Biochemist: The target is a polyketide cyclase from Kocuria, possibly just one domain of it: MSVVDVQKNLDVAQLTLVAELDAPVTTAWNLYANQQFVEKWWGPPRYPATFTNHDLTPGATVNYFMTGPDGEKYHGLWQVQEVTPEREIHFTDRFADSHGQVDAALPASDVVVAFEALDGNRSRITTVTTITSREDLEEVLKMGAEEGTVQAMNQMDALLESAA

The starting binder is a nanobody, numbered sequentially along its chain: QVQLQESGGGLVQAGGSLRLSCAASRSISSFLMTNWYRQPPGMQRELVATIARFDFTYYADSVKGRFTISRDRARNTVYLQMNSLKPEDTGVYYCNANTGYSSRNPGYNYWGQGTQVTVSS

Computed backbone of the complex, before any changes:
Amino acid sequence: MSVVDVQKNLDVAQLTLVAELDAPVTTAWNLYANQQFVEKWWGPPRYPATFTNHDLTPGATVNYFMTGPDGEKYHGLWQVQEVTPEREIHFTDRFADSHGQVDAALPASDVVVAFEALDGNRSRITTVTTITSREDLEEVLKMGAEEGTVQAMNQMDALLESAA
Amino acid sequence: QVQLQESGGGLVQAGGSLRLSCAASRSISSFLMTNWYRQPPGMQRELVATIARFDFTYYADSVKGRFTISRDRARNTVYLQMNSLKPEDTGVYYCNANTGYSSRNPGYNYWGQGTQVTVSS
């Protein structure tokens, strides 16, 4: 399993996930930077992601949807803020409708993804997600977002093994 | 606006089974969560089971292993299969759906009228 640590801090509305991979940091970076790779892990099992565009440039919007078992689609987008190749991505993750418009009824997630090289040709991805408020984080957790994100990220190992 | 209609309640002997249904007036794929609550006689309503958008499920400790929540998206219906029923399971069972975060707007939270379950010893 890729995920080695999960921390919740309700006082600042944060969820932190740490993944460690038997792959160099350049490969870990491509899990986000390569559209074919991100499509294979971003959605939890049975809900694969499709990215309709994938522009990791500050100021760009990245659009995606997840397809459920009966063909239902759940749209989202990233509002890209900062990108430092192989080191960090900062974006806001938003719920969206089928026309790519943000769903204002649902909260934004502020996401910082940090990449670091480890000894032995390994790497670590630390994801810090900040939700609008404690109450919104509590509702996200009731929906199973922690479990869903862990399940999604744990697909990274198998994906990297098949790409070797 | 969402309307929820429960059915399948009734009188059953301890050890028996019932299946509750919650029929929704619109697609259940649009719900963030669907919940079953119950209100035992003279007590507060308590959460029994949840099924969320990406198949996450939750069960209260008192029903775990005996109850199963499921859904049929084609029929817009969520089910609660209740096995090995005990007198303590007696109460009014309510279907509840969330279409958005209730912390932002209580109007995202919808309730059915309830169905009575009575488990006799």

Structural biologist: Every statement about binding here comes from predicted structures, with nothing measured.

Biochemist: What happens with the binder replacements R53W, S102Y and Y108V?

Structural biologist: In CDR2, R53 rests against target Y74 and makes a backbone hydrogen bond to Y47. In CDR3, S102 hydrogen-bonds to target E139 and Y108 lies against A105. The combination is disfavored by the calculation, and no reliable pose emerges. The larger rings may crowd the interface, but no single replacement can be blamed.

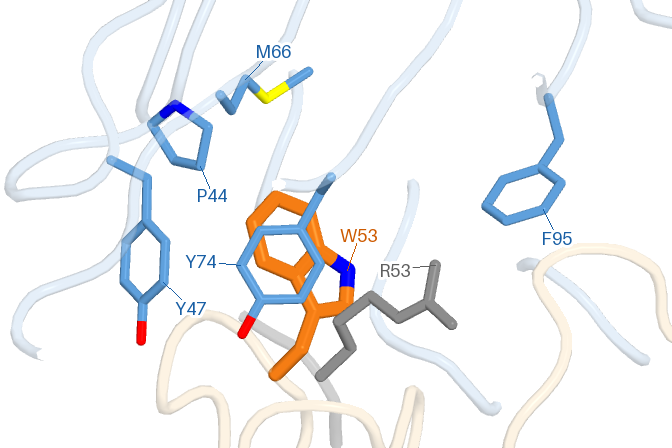
R53W near target Y47, M66 and Y74, with the old side chain gray, the new one orange and target residues blue. Throughout, dashed lines are the polar contacts of just the one model drawn; the text goes by what most predictions agree on, which may be fewer bonds.

Biochemist: And T50I, Y101L and Y108R?

Structural biologist: T50, in CDR2, has no stable partner. Y101, in CDR3, covers target L106, P107, D136, E139, V140 and M143, and Y108 touches A105. Predicted affinity rises, making this the template, the design later rounds build on. I50 grazes target K142, and L101 gives up L106 and M143. R108 keeps A105 and adds a salt bridge to target D103, a plausible but unisolated source of the gain.

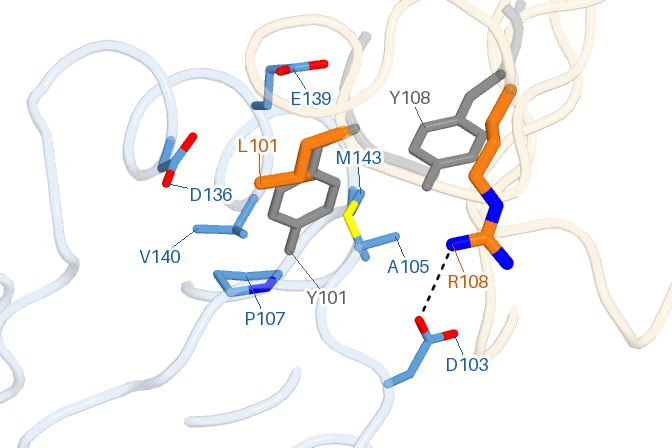
Y101L and Y108R with target D103, A105, P107 and V140.

Biochemist: How about F56L with L101M?

Structural biologist: F56, in CDR2, sits on target M143, G144 and E147, while L101 meets P107, D136, E139 and V140. The modelled interaction gets much weaker. L56 reaches only G144 and G148, M101 loses D136, and the binder's framework R73 drops its hydrogen bond to target Y47. A flat ring may cover that glycine-rich surface better than leucine does.

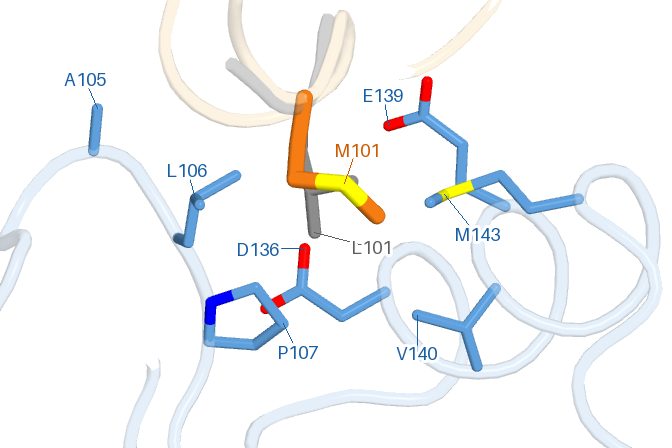
L101M near target P107, D136, E139 and V140.

Biochemist: What do R53G, G100L and S103D do?

Structural biologist: R53 leans on target Y74. In CDR3, G100 skims target A105 and L106, and S103 hydrogen-bonds to D136 and E139. This set is predicted to be very harmful, leaving no dependable pose. Aspartate beside those two acids could be repelled, though the lost arginine or added leucine may matter too.

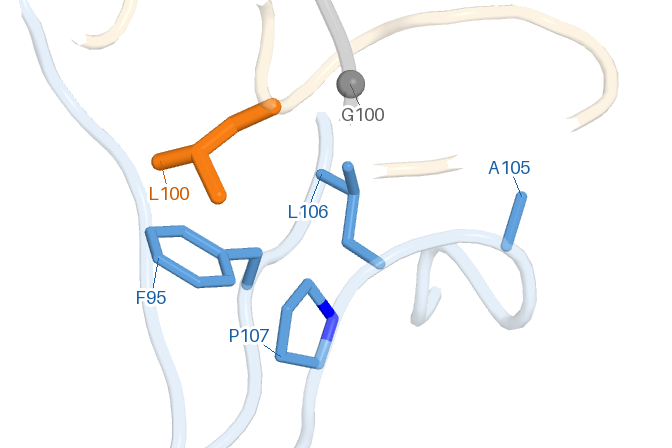
G100L near target F95, A105, L106 and P107.

Biochemist: What about S29G and L32D in CDR1?

Structural biologist: S29 brushes target E72 and Y74, and L32 nestles against L106 and M143. Predicted affinity falls. G29 just reaches Y74, D32 only grazes the leucine's partners, and binder S103 loses its hydrogen bond to target D136. A carboxylate probably suits that greasy patch poorly.

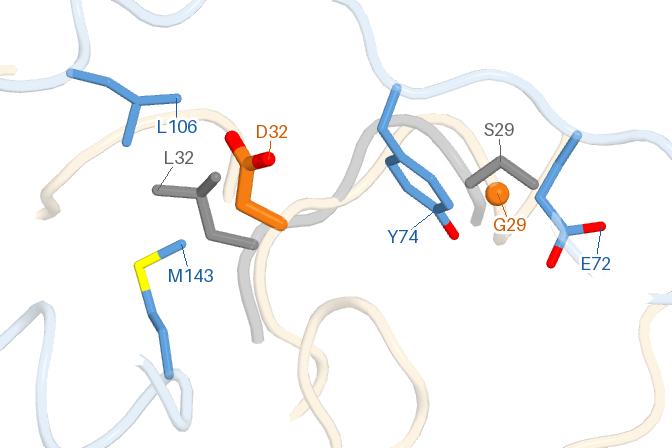
L32D and S29G with target E72, Y74, L106 and M143.

Biochemist: And F56Y, T99I and L101E?

Structural biologist: F56 lies on target M143, G144 and E147, T99 in CDR3 skims L106, and L101 sits among P107, D136, E139 and V140. The round is strongly disfavored by the calculation. Y56 keeps the ring's contacts, but I99 and E101 find no lasting partner, and binder S102 and S103 lose hydrogen bonds to target E139. I suspect the glutamate, a negative charge placed beside two others.

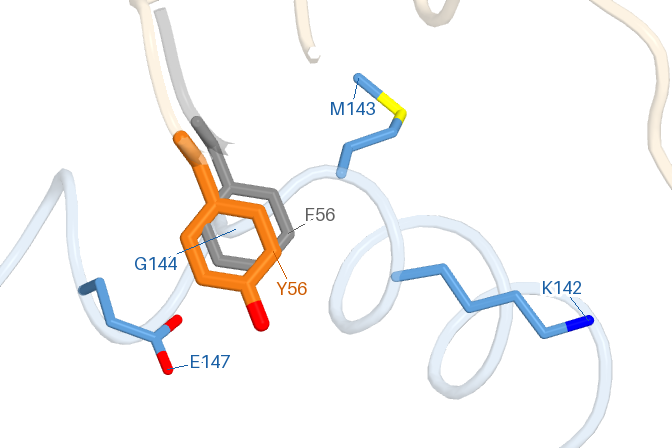
F56Y near target K142, M143, G144 and E147.

Biochemist: Suppose I50T and L101Y restore the starting residues, alongside N105D?

Structural biologist: I50 grazes target K142, and L101 occupies its patch around P107 and V140. Binder N105, in CDR3, rests on target A105 and hydrogen-bonds to its backbone. These replacements are predicted to impair binding. Y101 regains L106 and M143, but T50 loses touch and D105 hardly meets A105. Aspartate cannot donate a hydrogen bond as the amide can, which may contribute.

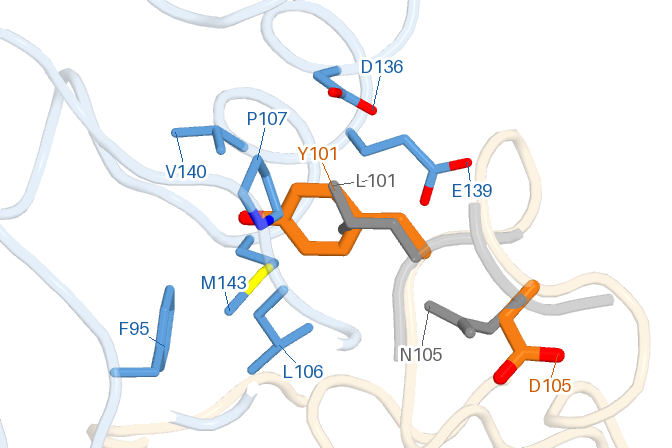
L101Y and N105D with target L106, P107, V140 and M143.

Biochemist: What follows from F54Y and N98R?

Structural biologist: F54, in CDR2, sits among target P44, Y47, M66 and Y74, while N98, in CDR3, has no regular partner. The modelled interaction gets stronger, and both replacements join the template. Y54 keeps the same neighbors, and R98 forms a salt bridge with target E139. That charge pairing may outweigh the hydrogen bond binder S103 loses to the same glutamate.

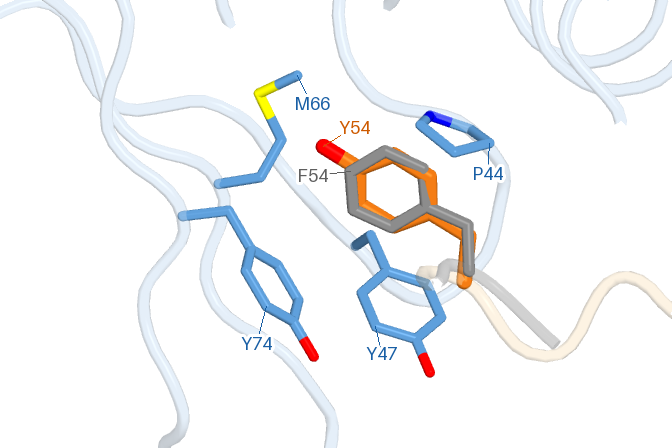
F54Y among target P44, Y47, M66 and Y74.

Biochemist: And Y54F with L101Y?

Structural biologist: Y54 fills that same pocket, and L101 touches target P107, D136, E139 and V140. The pair is predicted to be harmless, with no clear gain, so the template stays. F54 keeps the pocket contacts and Y101 adds L106 and M143. Unless the effects cancel, both positions accept either residue, which points toward R98 for the previous gain.

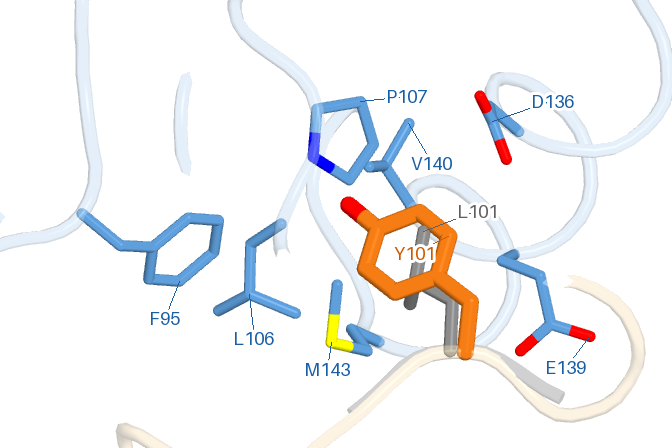
L101Y near target L106, P107, V140 and M143.

Biochemist: How do F56W, G100N and N105Y fare?

Structural biologist: F56 now spans target G144, E147, G148 and Q151. G100 brushes L106, and N105 holds the backbone of A105. Predicted affinity falls sharply, and the binder cannot be placed with confidence. Either large ring might be too bulky, but there are no reliable contacts to show it.

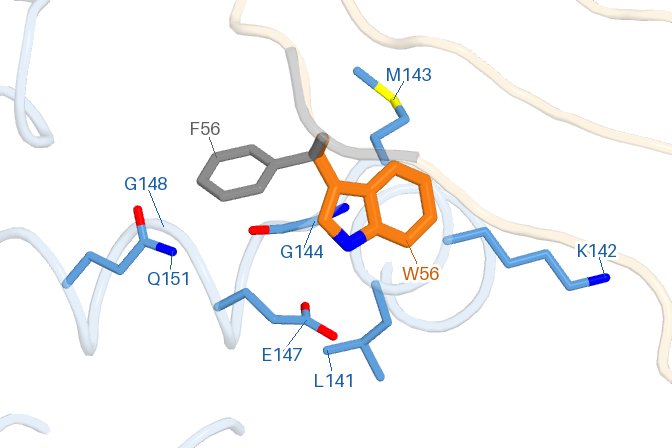
F56W laid onto the earlier design's pose, near target M143, G144, E147 and G148.

Biochemist: What about R53P and R98Y?

Structural biologist: R53 rests on target Y74, and R98 pairs with E139. The modelled interaction gets far weaker, with no trustworthy pose. Tyrosine cannot make the salt bridge, and proline may distort CDR2 right beside binder Y54.

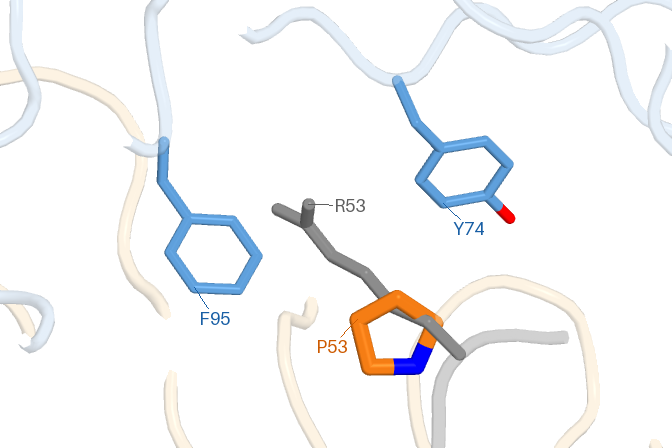
R53P near target Y74 and F95.

Biochemist: And R104F with N105Y?

Structural biologist: R104, in CDR3, lies against target P107 and forms a salt bridge with D136, while N105 bonds to the backbone of A105. The pair is predicted to impair binding severely, and the pose becomes uncertain. Trading both polar side chains for rings probably sacrifices those anchors.

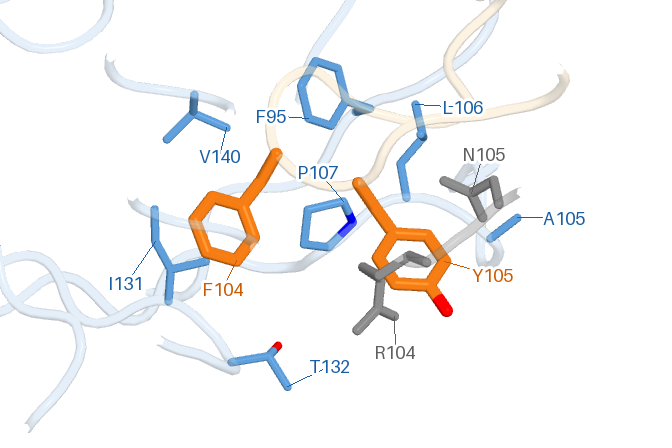
R104F and N105Y laid onto the earlier design's pose, near target A105, P107 and T132.

Biochemist: What do M33F, S102A and R108I give?

Structural biologist: M33, in CDR1, touches target E139 and M143. S102 bonds to E139 through both side chain and backbone, and R108 pairs with D103 while resting on A105. The set is heavily disfavored by the calculation. F33 contacts K142 and M143, A102 keeps only the backbone bond, and I108 has no stable partner. Losing the hydroxyl and the salt bridge is a likely cost.

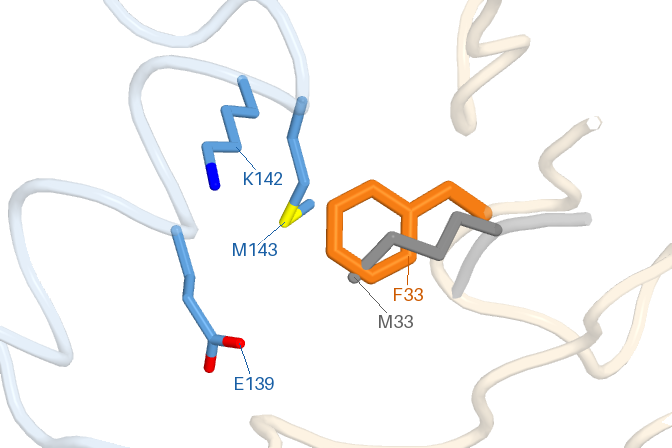
M33F near target E139, K142 and M143.

Biochemist: And Y54H, R98V and N105I?

Structural biologist: Y54 sits among target P44, Y47, M66 and Y74, R98 pairs with E139, and N105 bonds to A105. Predicted affinity falls steeply, and no convincing pose remains. Histidine may be too small and polar for that pocket, while the other replacements remove polar links, so the cause is ambiguous.

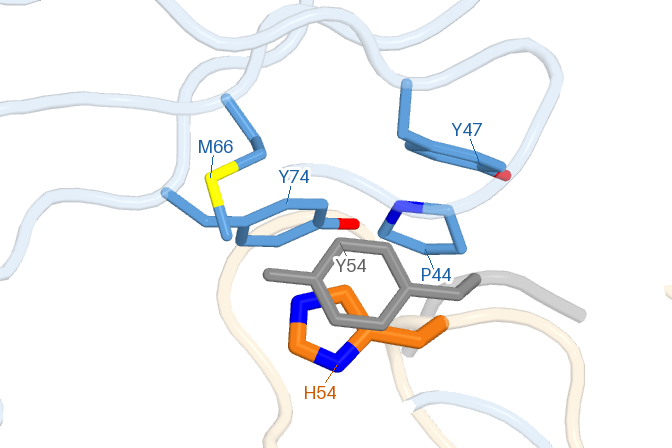
Y54H laid onto the earlier design's pose, among target P44, Y47, M66 and Y74.

Biochemist: What happens with G100N and S103G?

Structural biologist: G100 skims target L106, and S103 hydrogen-bonds to D136. The pair is predicted to be helpful and becomes part of the template. N100 only brushes A105 and L106, and G103 has no steady partner, so local contacts don't explain it. Farther away, binder S29 gains hydrogen bonds to target D70 and Y74, while binder R73 loses its salt bridges to D70 and E72. The binder may be settling differently.

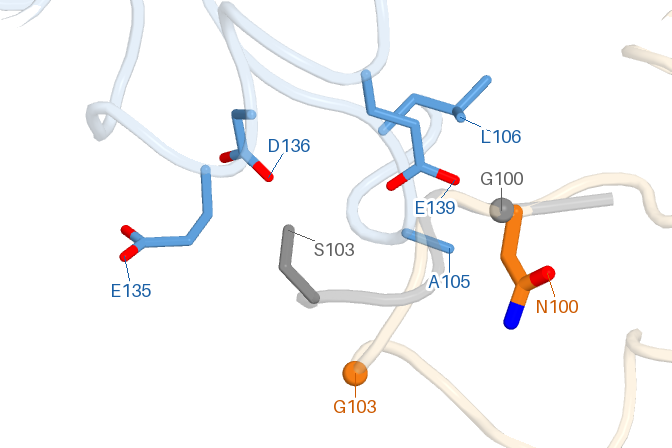
S103G and G100N with target A105, L106, D136 and E139.

Biochemist: And S102A, N105Q and R108K?

Structural biologist: S102 bonds to target E139, N105 now just grazes A105, and R108 pairs with D103 and touches A105. Conservative as they look, these replacements are predicted to be very harmful. A102 retains only its backbone bond, Q105 still grazes A105, and K108 makes no lasting contact. Positive charge alone may not substitute for arginine's reach and broad head group, though the missing hydroxyl could matter as much.

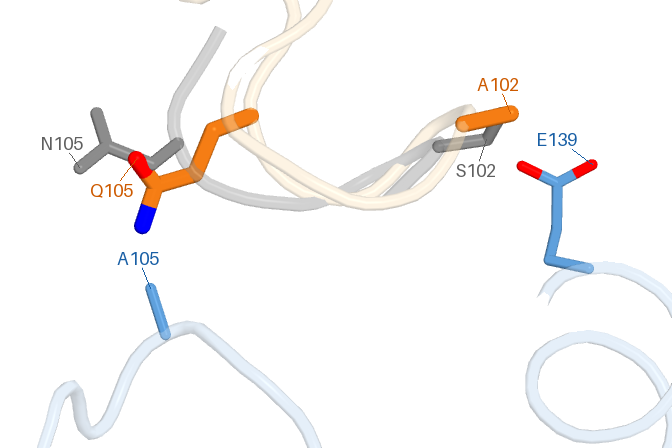
S102A and N105Q with target A105 and E139.

Biochemist: Which design comes out best overall?

Structural biologist: The template carrying T50I, F54Y, N98R, G100N, Y101L, S103G and Y108R. Its predicted binding is far stronger than the starting design's, and its modelled interface is confident. Its sequence is: QVQLQESGGGLVQAGGSLRLSCAASRSISSFLMTNWYRQPPGMQRELVAIIARYDFTYYADSVKGRFTISRDRARNTVYLQMNSLKPEDTGVYYCNARTNLSGRNPGRNYWGQGTQVTVSS

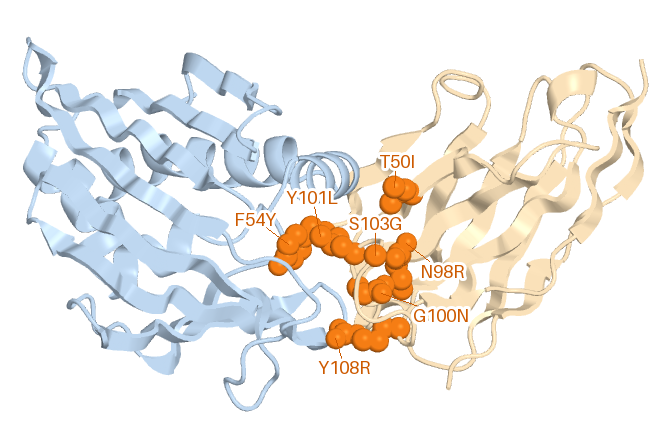
The whole final complex, with the target pale blue, the binder pale orange and side chains that differ from the start as orange spheres.

Biochemist: So what does this target want from a binder?

Structural biologist: The predictions favor rings and greasy side chains backed by well-placed polar anchors, though replacements always came in groups, so each preference is an inference. Binder position 54 suits tyrosine or phenylalanine against target P44, Y47, M66 and Y74, and position 56 suits phenylalanine over G144 and G148. Binder L32 and M33 cover target M143, and position 101 takes leucine or tyrosine against P107 and V140.

Around these, binder R104 pairs with target D136, R108 with D103, and D55 with R46. Binder S102 hydrogen-bonds to target E139, R53 rests on Y74, and R73 bonds to Y47. Arginine also looks useful at binder position 98, although its bridge to target E139 is not among the final design's steady contacts.

The predictions argue against acids at binder positions 32, 101 and 103, and against removing the S102 hydroxyl together with R108. Every round that replaces R53, F56, R104 or N105 is also disfavored, so those binder residues are safest kept.